The target is a DUF1376 domain-containing protein from Burkholderiaceae: MTLTQTTFPLYVRCALETFSAHGERTKARLCELLDFFFKSTGQLQTDERSSLETMAVAYAKQRWQLGAVEGF

The starting antibody Fv, numbered sequentially along each chain: VH: EVQLVQSGAEVKKPGASVKVSCKASGYTYPFDVFHWVRQAPGQGLEWIGQIVLGYGYTTYARKFQGRVTMTADTSTSTVYMELSSLRSEDTAVYYCARPDPGPGELRDYWGQGTLVTVSS VL: DVQVTQSPSSLSASVGDRVTITCRSSQSLLDKYGKNQLSWYLHKPGKAPQLLIYEASKRASGVPDRFSGSGSGTDFTLTISSLQPEDFATYYCQQLGYNPRTFGQGTKVEIK

In silico complex, binder last:
């Protein structure tokens, strides 16, 4: 199953698809996956990282209706 | 439980190529990241490169650029590393590894290693 | 490439000893999120490497409490508080802050 094809870069898409497929639906878990895949692409520094990850959290919140989950 | 099983030992002549496989079984994610690391006799560990399963995105160490190709078959959860223009100094044990982004503490899965011997 | 250099290259120790291994990076490994991109591995002949420590100080899953990591920026330390028979091995640090990822040259811990 593939998440929607958005403007998200590779590492964000990998994190979101893994989040969808496995594990707890918490913000902390999504942030762990975002960090893991960011490091795995070898891109440690990007001016856009904070903005992209904020958008990824917002996307996940809406997509999986996580508004009631603490911290989302 | 994730297990990584690599192909068997190989003996090659200088100038040949070798292709080592690494099959993941057990629970895997659609976009796993696999690394290849080697150790030559009497030497330390050396990172060769990585591949993102599912996208085929690769990153190679400069030393191996032009000689290494990493590929994947997502349907079988298998990654491959092909090293060409082999030299005697490429004799080493080659490992695949898969860091696991599971909840909590990081886990790391490694294949059993594949001995590649390059001799005249 | 970013180099990491270990010290010492080898050491002899007895069971129960406290062992300290250092790793120095040619560039800071502290990323902009405050995480140090340095890992420690244990490697025995005929076995796959085993992750001990990630992000300089976090213990990997299943790793005993006697292993600890510390340091930040360019200087890092692996400590084994009470050496056990299964701890005689070669230890490597690895930087993951820059591509290509690079390993230190290794530290062989031998029985005295």
């Amino acid at each position: 199953m593939t998440l929607t094809q958005t403007t998200f870069p590779l590492y964000v898409r990998c994190a979101l698809e893994t989040f969808s497929a496995h594990g707890e639906r918490t913000k902390a878990r999504l942030c762990e996956l975002l960090d893991f895949f960011f490091k795995s692409t070898g891109q440690l520094q990007t001016d856009e990282r904070s903005s992209l990850e904020t958008m990824a959290v917002a996307y996940a919140k809406q997509r999986w209706q996580l508004g009631a989950v603490e911290g989302f | 439980e994730v297990q990584l099983v690599q192909s068997g030992a190989e003996v090659k002549k200088p100038g040949a190529s070798v292709k080592v496989s690494c099959k993941a079984s057990g629970y895997t994610y659609p976009f796993d990241v696999f690394h290849w690391v080697r150790q030559a006799p009497g030497q330390g560990l050396e990172w060769i490169g990585q591949i993102v399963l599912g996208y085929g995105y690769t990153t190679y160490a400069r030393k191996f650029q032009g000689r290494v190709t990493m590929t994947a078959d997502t349907s079988t959860s298998t990654v491959y590393m092909e090293l060409s223009s082999l030299r005697s100094e490429d004799t080493a044990v080659y490992y695949c590894a898969r860091p696991d982004p599971g909840p909590g503490e990081l886990r790391d899965y490694w294949g059993q290693g594949t001995l590649v011997t390059v001799s005249s | 490439d970013v180099q990491v250099t270990q010290s010492p290259s080898s050491l002899s120790a007895s069971v129960g000893d406290r062992v300290t291994i250092t790793c120095r990076s040619s560039q800071s490994l502290l990323d902009k999120y405050g995480k140090n991109q340095l890992s420690w591995y244990l490697h025995k002949p005929g076995k796959a490497p085993q992750l001990l420590i990630y992000e300089a100080s976090k213990r990997a899953s299943g790793v005993p409490d006697r292993f600890s990591g510390s340091g930040s920026g360019t200087d890092f330390t692996l400590t084994i508080s009470s050496l056990q028979p299964e701890d005689f091995a070669t230890y490597y640090c690895q930087q993951l802050g820059y591509n290509p990822r690079t390993f230190g040259q290794g530290t062989k811990v031998e029985i005295k």

All structures and binding effects here are computed estimates that have not been tested by experiment.

## Heavy Y55->K and G102->D

With heavy Y55->K in CDR-H2 and heavy G102->D in CDR-H3, computed binding goes down. Neither the starting design nor this mutant can be placed reliably on the target, so contacts cannot explain the drop. The starting design remains the parent, the best design so far and the basis of the next mutant.

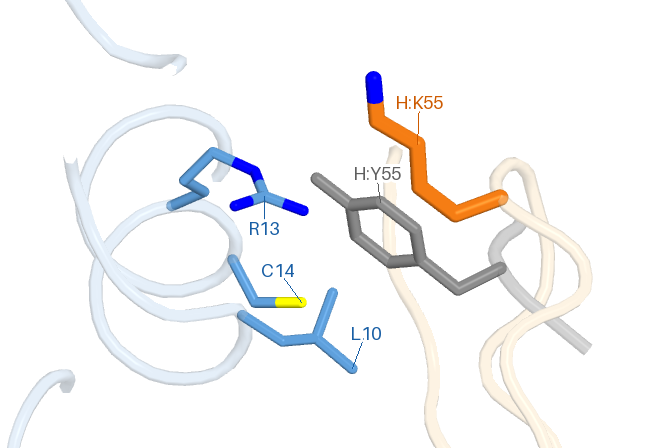
Heavy Y55->K, with the old side chain in gray, the new one in orange and target L10, R13 and C14 in blue. In every panel, a dashed line is a polar contact in that particular model; a bond that most other predictions lack is treated as absent in the text.

## Heavy Y29->S and light G97->I

Pairing heavy Y29->S in CDR-H1 with light G97->I in CDR-L3 decreases predicted affinity. One substitution removes an aromatic ring and the other replaces a flexible glycine with a branched side chain, but the binding geometry is still too uncertain to interpret either. Neither is kept.

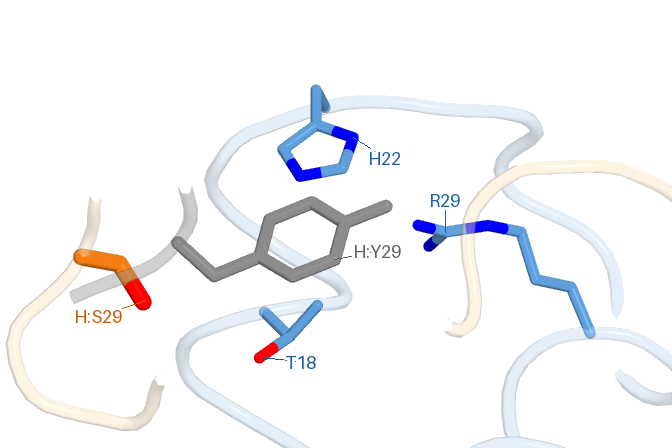
Heavy Y29->S, shown with target T18, H22 and R29.

## Heavy F31->S and light K32->S

Heavy F31->S in CDR-H1 and light K32->S in CDR-L1 make the modelled interaction stronger, and this mutant becomes the parent. The antibody now takes up a defined position, with heavy S31 resting against target C14 and F37 and hydrogen bonding to target E17. A small hydroxyl side chain plausibly suits this partly polar spot better than a bulky phenyl ring. Light S32 has no consistent contact with the target, though the paired change leaves its share of the gain unknown.

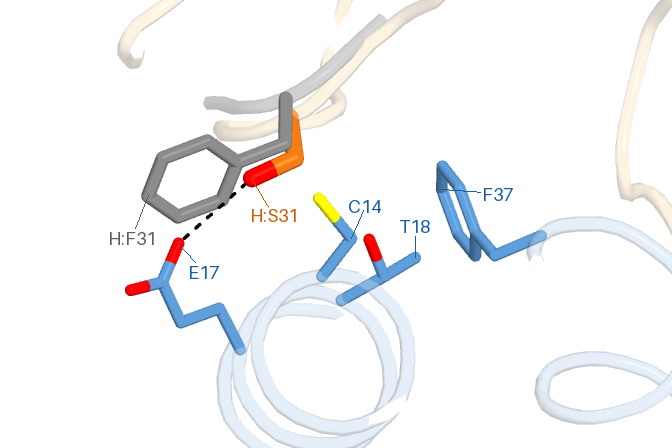
Heavy F31->S, shown with target C14, E17, T18 and F37.

## Heavy P30->E and V33->Q

When CDR-H1 takes both heavy P30->E and heavy V33->Q, computed binding goes down. In the parent, heavy P30 lies against target E17 and A21, and heavy V33 against target F37 and S40. The mutant no longer has a reliable placement. Glutamate may be repelled by target E17, and glutamine may be too long and polar for the site beside target F37, but the two effects cannot be separated. The parent stays.

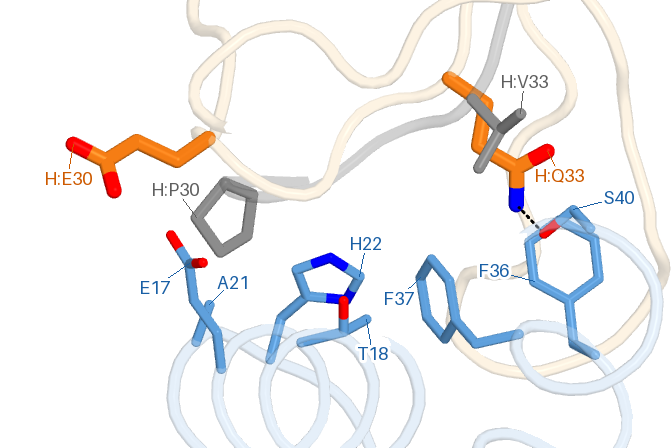
Heavy V33->Q and P30->E, with target residues including E17, A21, F37 and S40.

## Heavy G104->Y and light G97->I

Combining heavy G104->Y in CDR-H3 with light G97->I weakens the modelled interaction, so both glycines stay. In the parent, heavy G104 makes no lasting target contact and light G97 only grazes target L44. The mutant's position is uncertain, leaving no new contacts to examine. Both mutants carrying light I97 fare worse, which could reflect a need for space or flexibility there, although it is never tested alone.

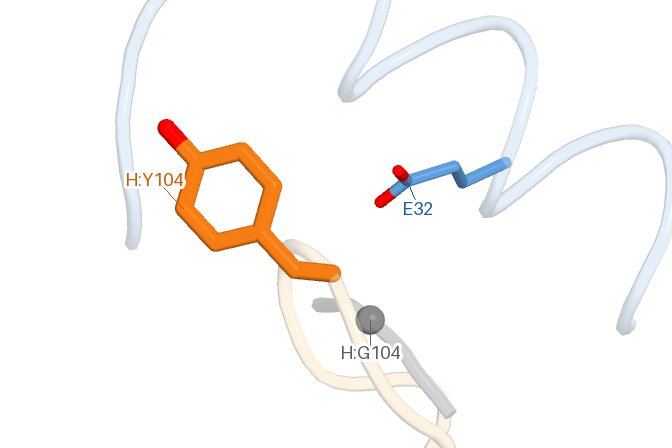
Heavy G104->Y, shown with target E32.

## Light Q37->D

On its own, light Q37->D in CDR-L1 increases predicted affinity and is carried forward. The glutamine already sits against target K39. Aspartate keeps that contact and adds a salt bridge to the lysine. With no other substitution present, the gain belongs to this position, and charge pairing is its likely cause.

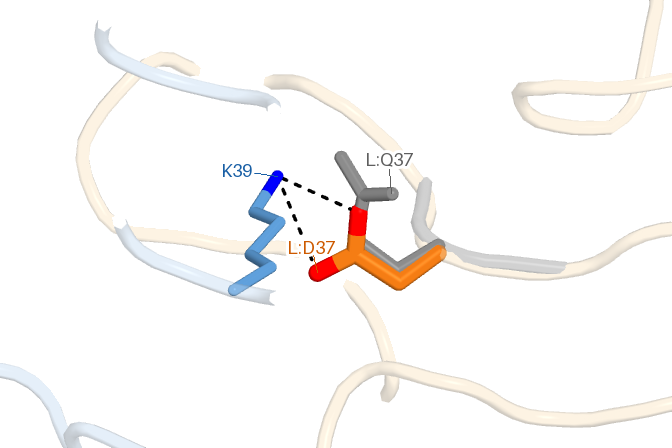
Light Q37->D beside target K39, with the old binder superimposed on the new pose.

## Heavy Y29->T and light Y33->N

With heavy Y29->T in CDR-H1 and light Y33->N in CDR-L1, computed binding goes up, giving a new parent. Heavy Y29 lies against target T18 and H22, whereas the threonine has no regular partner. Light Y33 contacts target R49 and E53 and hydrogen bonds to the latter, while the shorter asparagine bonds to target D35 instead.

Elsewhere, heavy P30 loses touch with target A21, and heavy Q50 loses its hydrogen bond to the backbone of target S40. These changes are mostly losses, so the contacts do not account for the improvement.

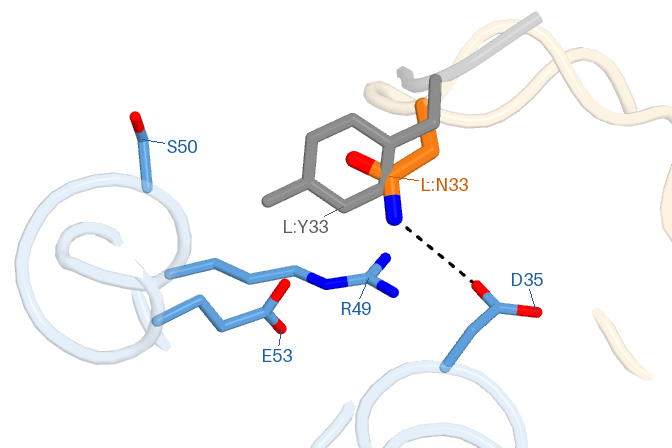
Light Y33->N, shown with target D35, R49, S50 and E53.

## Heavy Y55->R and P101->Y

Heavy Y55->R in CDR-H2 together with heavy P101->Y in CDR-H3 decreases predicted affinity sharply, and the parent is retained. Heavy Y55 covers target L10, C14 and E17 and hydrogen bonds to E17. Arginine keeps the L10 contact and forms a salt bridge with E17, but gives up C14 and brings its positive charge near target R13.

Heavy P101 nestles against target L33 and F36 and makes a backbone hydrogen bond to target R29. Tyrosine keeps F36 but trades the others for contact and a hydrogen bond with target E32. Charge repulsion and lost nonpolar fit may both contribute, apparently outweighing renewed contacts from heavy P30 to target E17 and heavy Q50 to target S40.

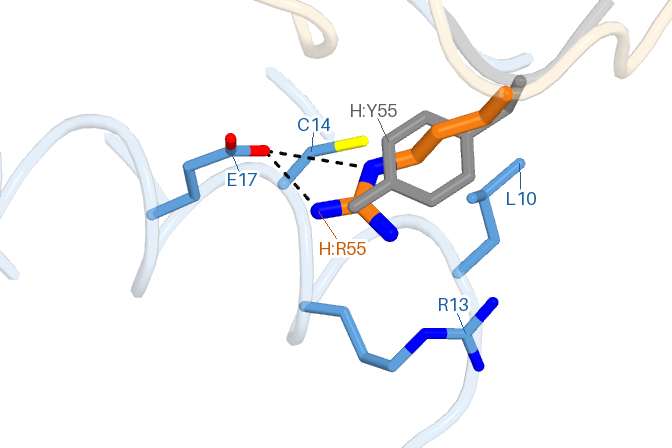
Heavy Y55->R, shown with target L10, R13, C14 and E17.

## Heavy Y27->L and Y57->E

After heavy Y27->L in CDR-H1 and heavy Y57->E in CDR-H2, computed binding is essentially unchanged. Neither side chain at heavy 27 engages the target consistently, and glutamate at heavy 57 touches target L10 as the tyrosine does. Heavy Q50 regains its bond to the target S40 backbone without evident benefit. Both rings appear dispensable, but the substitutions are not adopted.

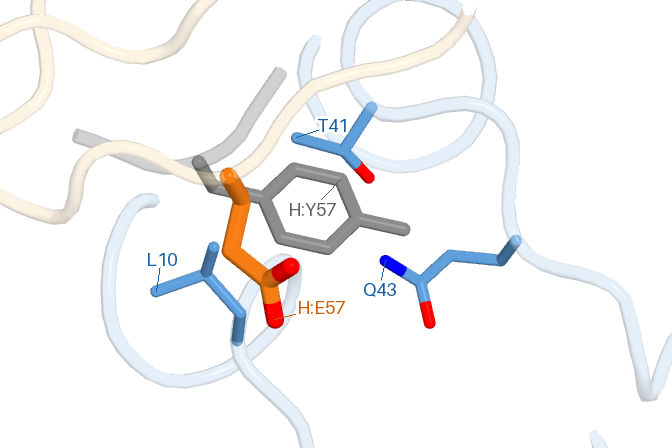
Heavy Y57->E, shown with target L10, T41 and Q43.

## Light N33->Y and L96->Y

Light N33->Y, a return to the starting residue, and light L96->Y in CDR-L3 strengthen the modelled interaction. Both enter the parent. Light Y33 gives up the asparagine's bond to target D35, lies against target R49 and again hydrogen bonds to target E53. Light Y96 settles against target K39, which the leucine only brushes.

Aromatic rings offer broad surfaces for long arginine and lysine side chains, so either tyrosine could help. The result also suggests that the earlier gain need not have come from removing light Y33.

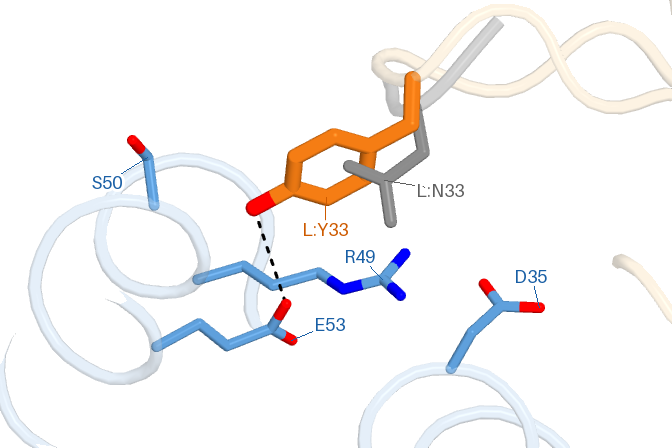
Light N33->Y, shown with target D35, R49, S50 and E53.

## Heavy T59->L and P99->Q

Heavy T59->L in CDR-H2 and heavy P99->Q in CDR-H3 leave predicted affinity about level, and the parent stands. Leucine has no hydroxyl to continue the threonine's hydrogen bond to the target T41 backbone, and it touches target G42 instead. Light N99 also gains contact with G42 and a bond to its backbone, which may compensate. Glutamine at heavy 99 preserves the proline's contact with target F36.

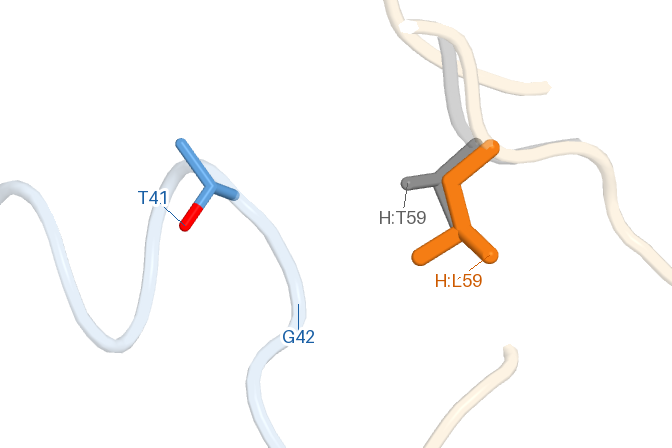
Heavy T59->L, shown with target T41 and G42.

## Heavy Y57->T

The single substitution heavy Y57->T makes no clear difference to computed binding and is not kept. Tyrosine in this parent touches target L10 and T41, while threonine reaches only L10, and the bond from heavy Q50 to the target S40 backbone returns. Taken with the glutamate mutant, this suggests that heavy 57 accepts quite different side chains, all of which keep the L10 contact.

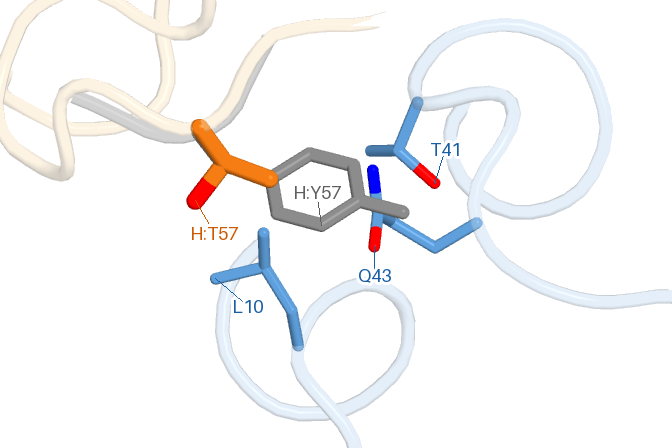
Heavy Y57->T, shown with target L10, T41 and Q43.

## Heavy Q50->Y and light Y33->R

With heavy Q50->Y in CDR-H2 and light Y33->R, the modelled interaction gets weaker, so neither is carried forward. Heavy Q50 touches target T41. The tyrosine contacts both target S40 and T41 and hydrogen bonds to their backbones, while heavy T59 loses its own bond to T41.

Light R33 replaces the hydrogen bond to target E53 with a salt bridge, but it also lies against the positively charged target R49. That repulsion may outweigh the new bonds, though the heavy substitution could also be responsible.

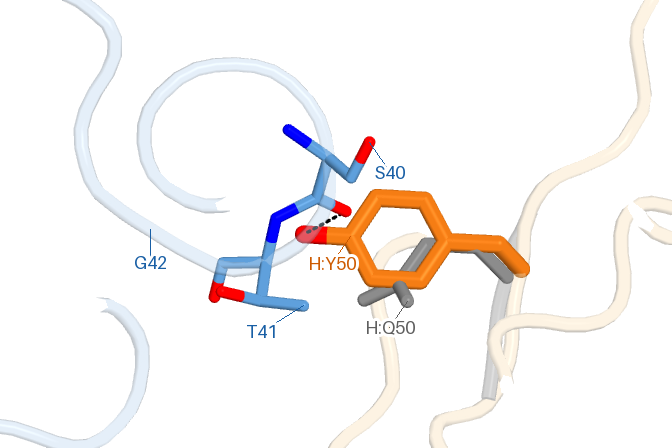
Heavy Q50->Y, shown with target S40, T41 and G42.

## Heavy Y55->L and light Y33->R

Heavy Y55->L combined with light Y33->R brings a large decrease in predicted affinity, and the parent is unchanged. Leucine retains target L10 but loses the tyrosine's contacts with target C14 and E17, including the hydrogen bond. Light R33 again pairs with target E53 while sitting near R49. Heavy Q50 recovers its bond to target S40, but this seems insufficient to offset a poorer fit at both substituted sites.

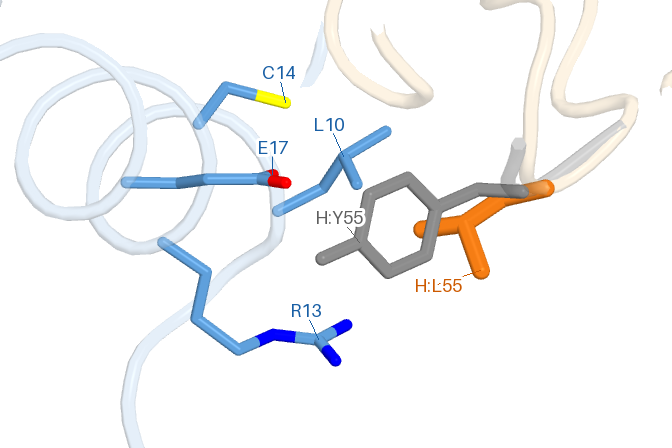
Heavy Y55->L, shown with target L10, R13, C14 and E17.

## Heavy Y55->L and G102->S

When heavy Y55->L is paired instead with heavy G102->S in CDR-H3, computed binding goes down, and the mutant is set aside. The leucine only skims target L10 and C14 and makes no bond to E17. Heavy G102 has faint contact with target H22 and R29, and serine with R29 alone.

Other contacts shift too. Heavy P101 exchanges target L33 for F37, heavy P103 meets target R29, and light Y33 rests against target E53. Heavy T59 loses its bond to target T41, and light K35 its packing against target D35. Every mutant replacing heavy Y55 fares worse, which points to that tyrosine, although each carries a second substitution.

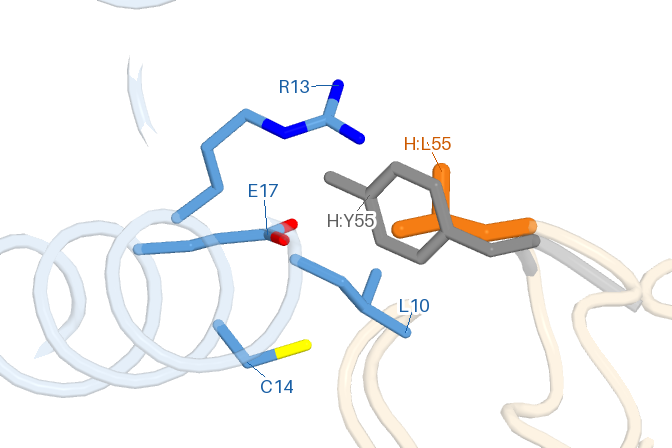
Heavy Y55->L in this mutant, with target L10, R13, C14 and E17.

## The resulting design and what the target favors

The best design carries heavy Y29->T and F31->S and light K32->S, Q37->D and L96->Y. Its computed binding is far stronger than that of the start, and its interface is modelled with moderate confidence.

Its sequence: VH: EVQLVQSGAEVKKPGASVKVSCKASGYTTPSDVFHWVRQAPGQGLEWIGQIVLGYGYTTYARKFQGRVTMTADTSTSTVYMELSSLRSEDTAVYYCARPDPGPGELRDYWGQGTLVTVSS VL: DVQVTQSPSSLSASVGDRVTITCRSSQSLLDSYGKNDLSWYLHKPGKAPQLLIYEASKRASGVPDRFSGSGSGTDFTLTISSLQPEDFATYYCQQYGYNPRTFGQGTKVEIK

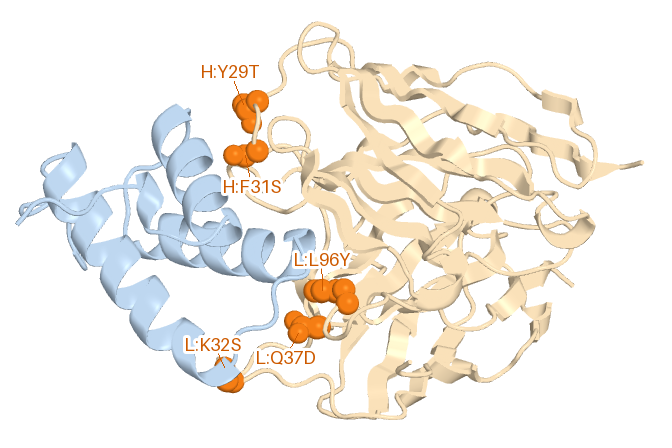
The final complex, with the target in pale blue, the binder in pale orange and side chains that differ from the start as orange spheres.

On the heavy chain, the predictions favor side chains that fit against target C14 while hydrogen bonding to target E17: a small serine at heavy 31 and a tyrosine at heavy 55, which also reaches target L10. Nonpolar heavy V33, P99, P101 and L106 cover the helical patch of target L33, F36 and F37, while heavy Q50, V52 and T59 meet target T41. Heavy 27, 57, 59 and 99 appear to tolerate the alternatives tried.

On the light chain, the clearest predicted preference is for aspartate at 37, opposite target K39. Light D31 also pairs with that lysine, and light Y96 lies against it. Further acidic residues call for care, since light D31 and E55 already sit near target D35, which pairs with light K35. At light 33, neutral tyrosine suits the mixed charges of target R49 and E53.

The predictions argue against arginine at heavy 55 or light 33, where a salt bridge comes with a like-charged neighbor. They also disfavor polar replacements for heavy P30 and V33 together, and added bulk at heavy 50, 101 or 104 or light 97. These cautions all come from paired substitutions, so the cost of each one alone remains uncertain.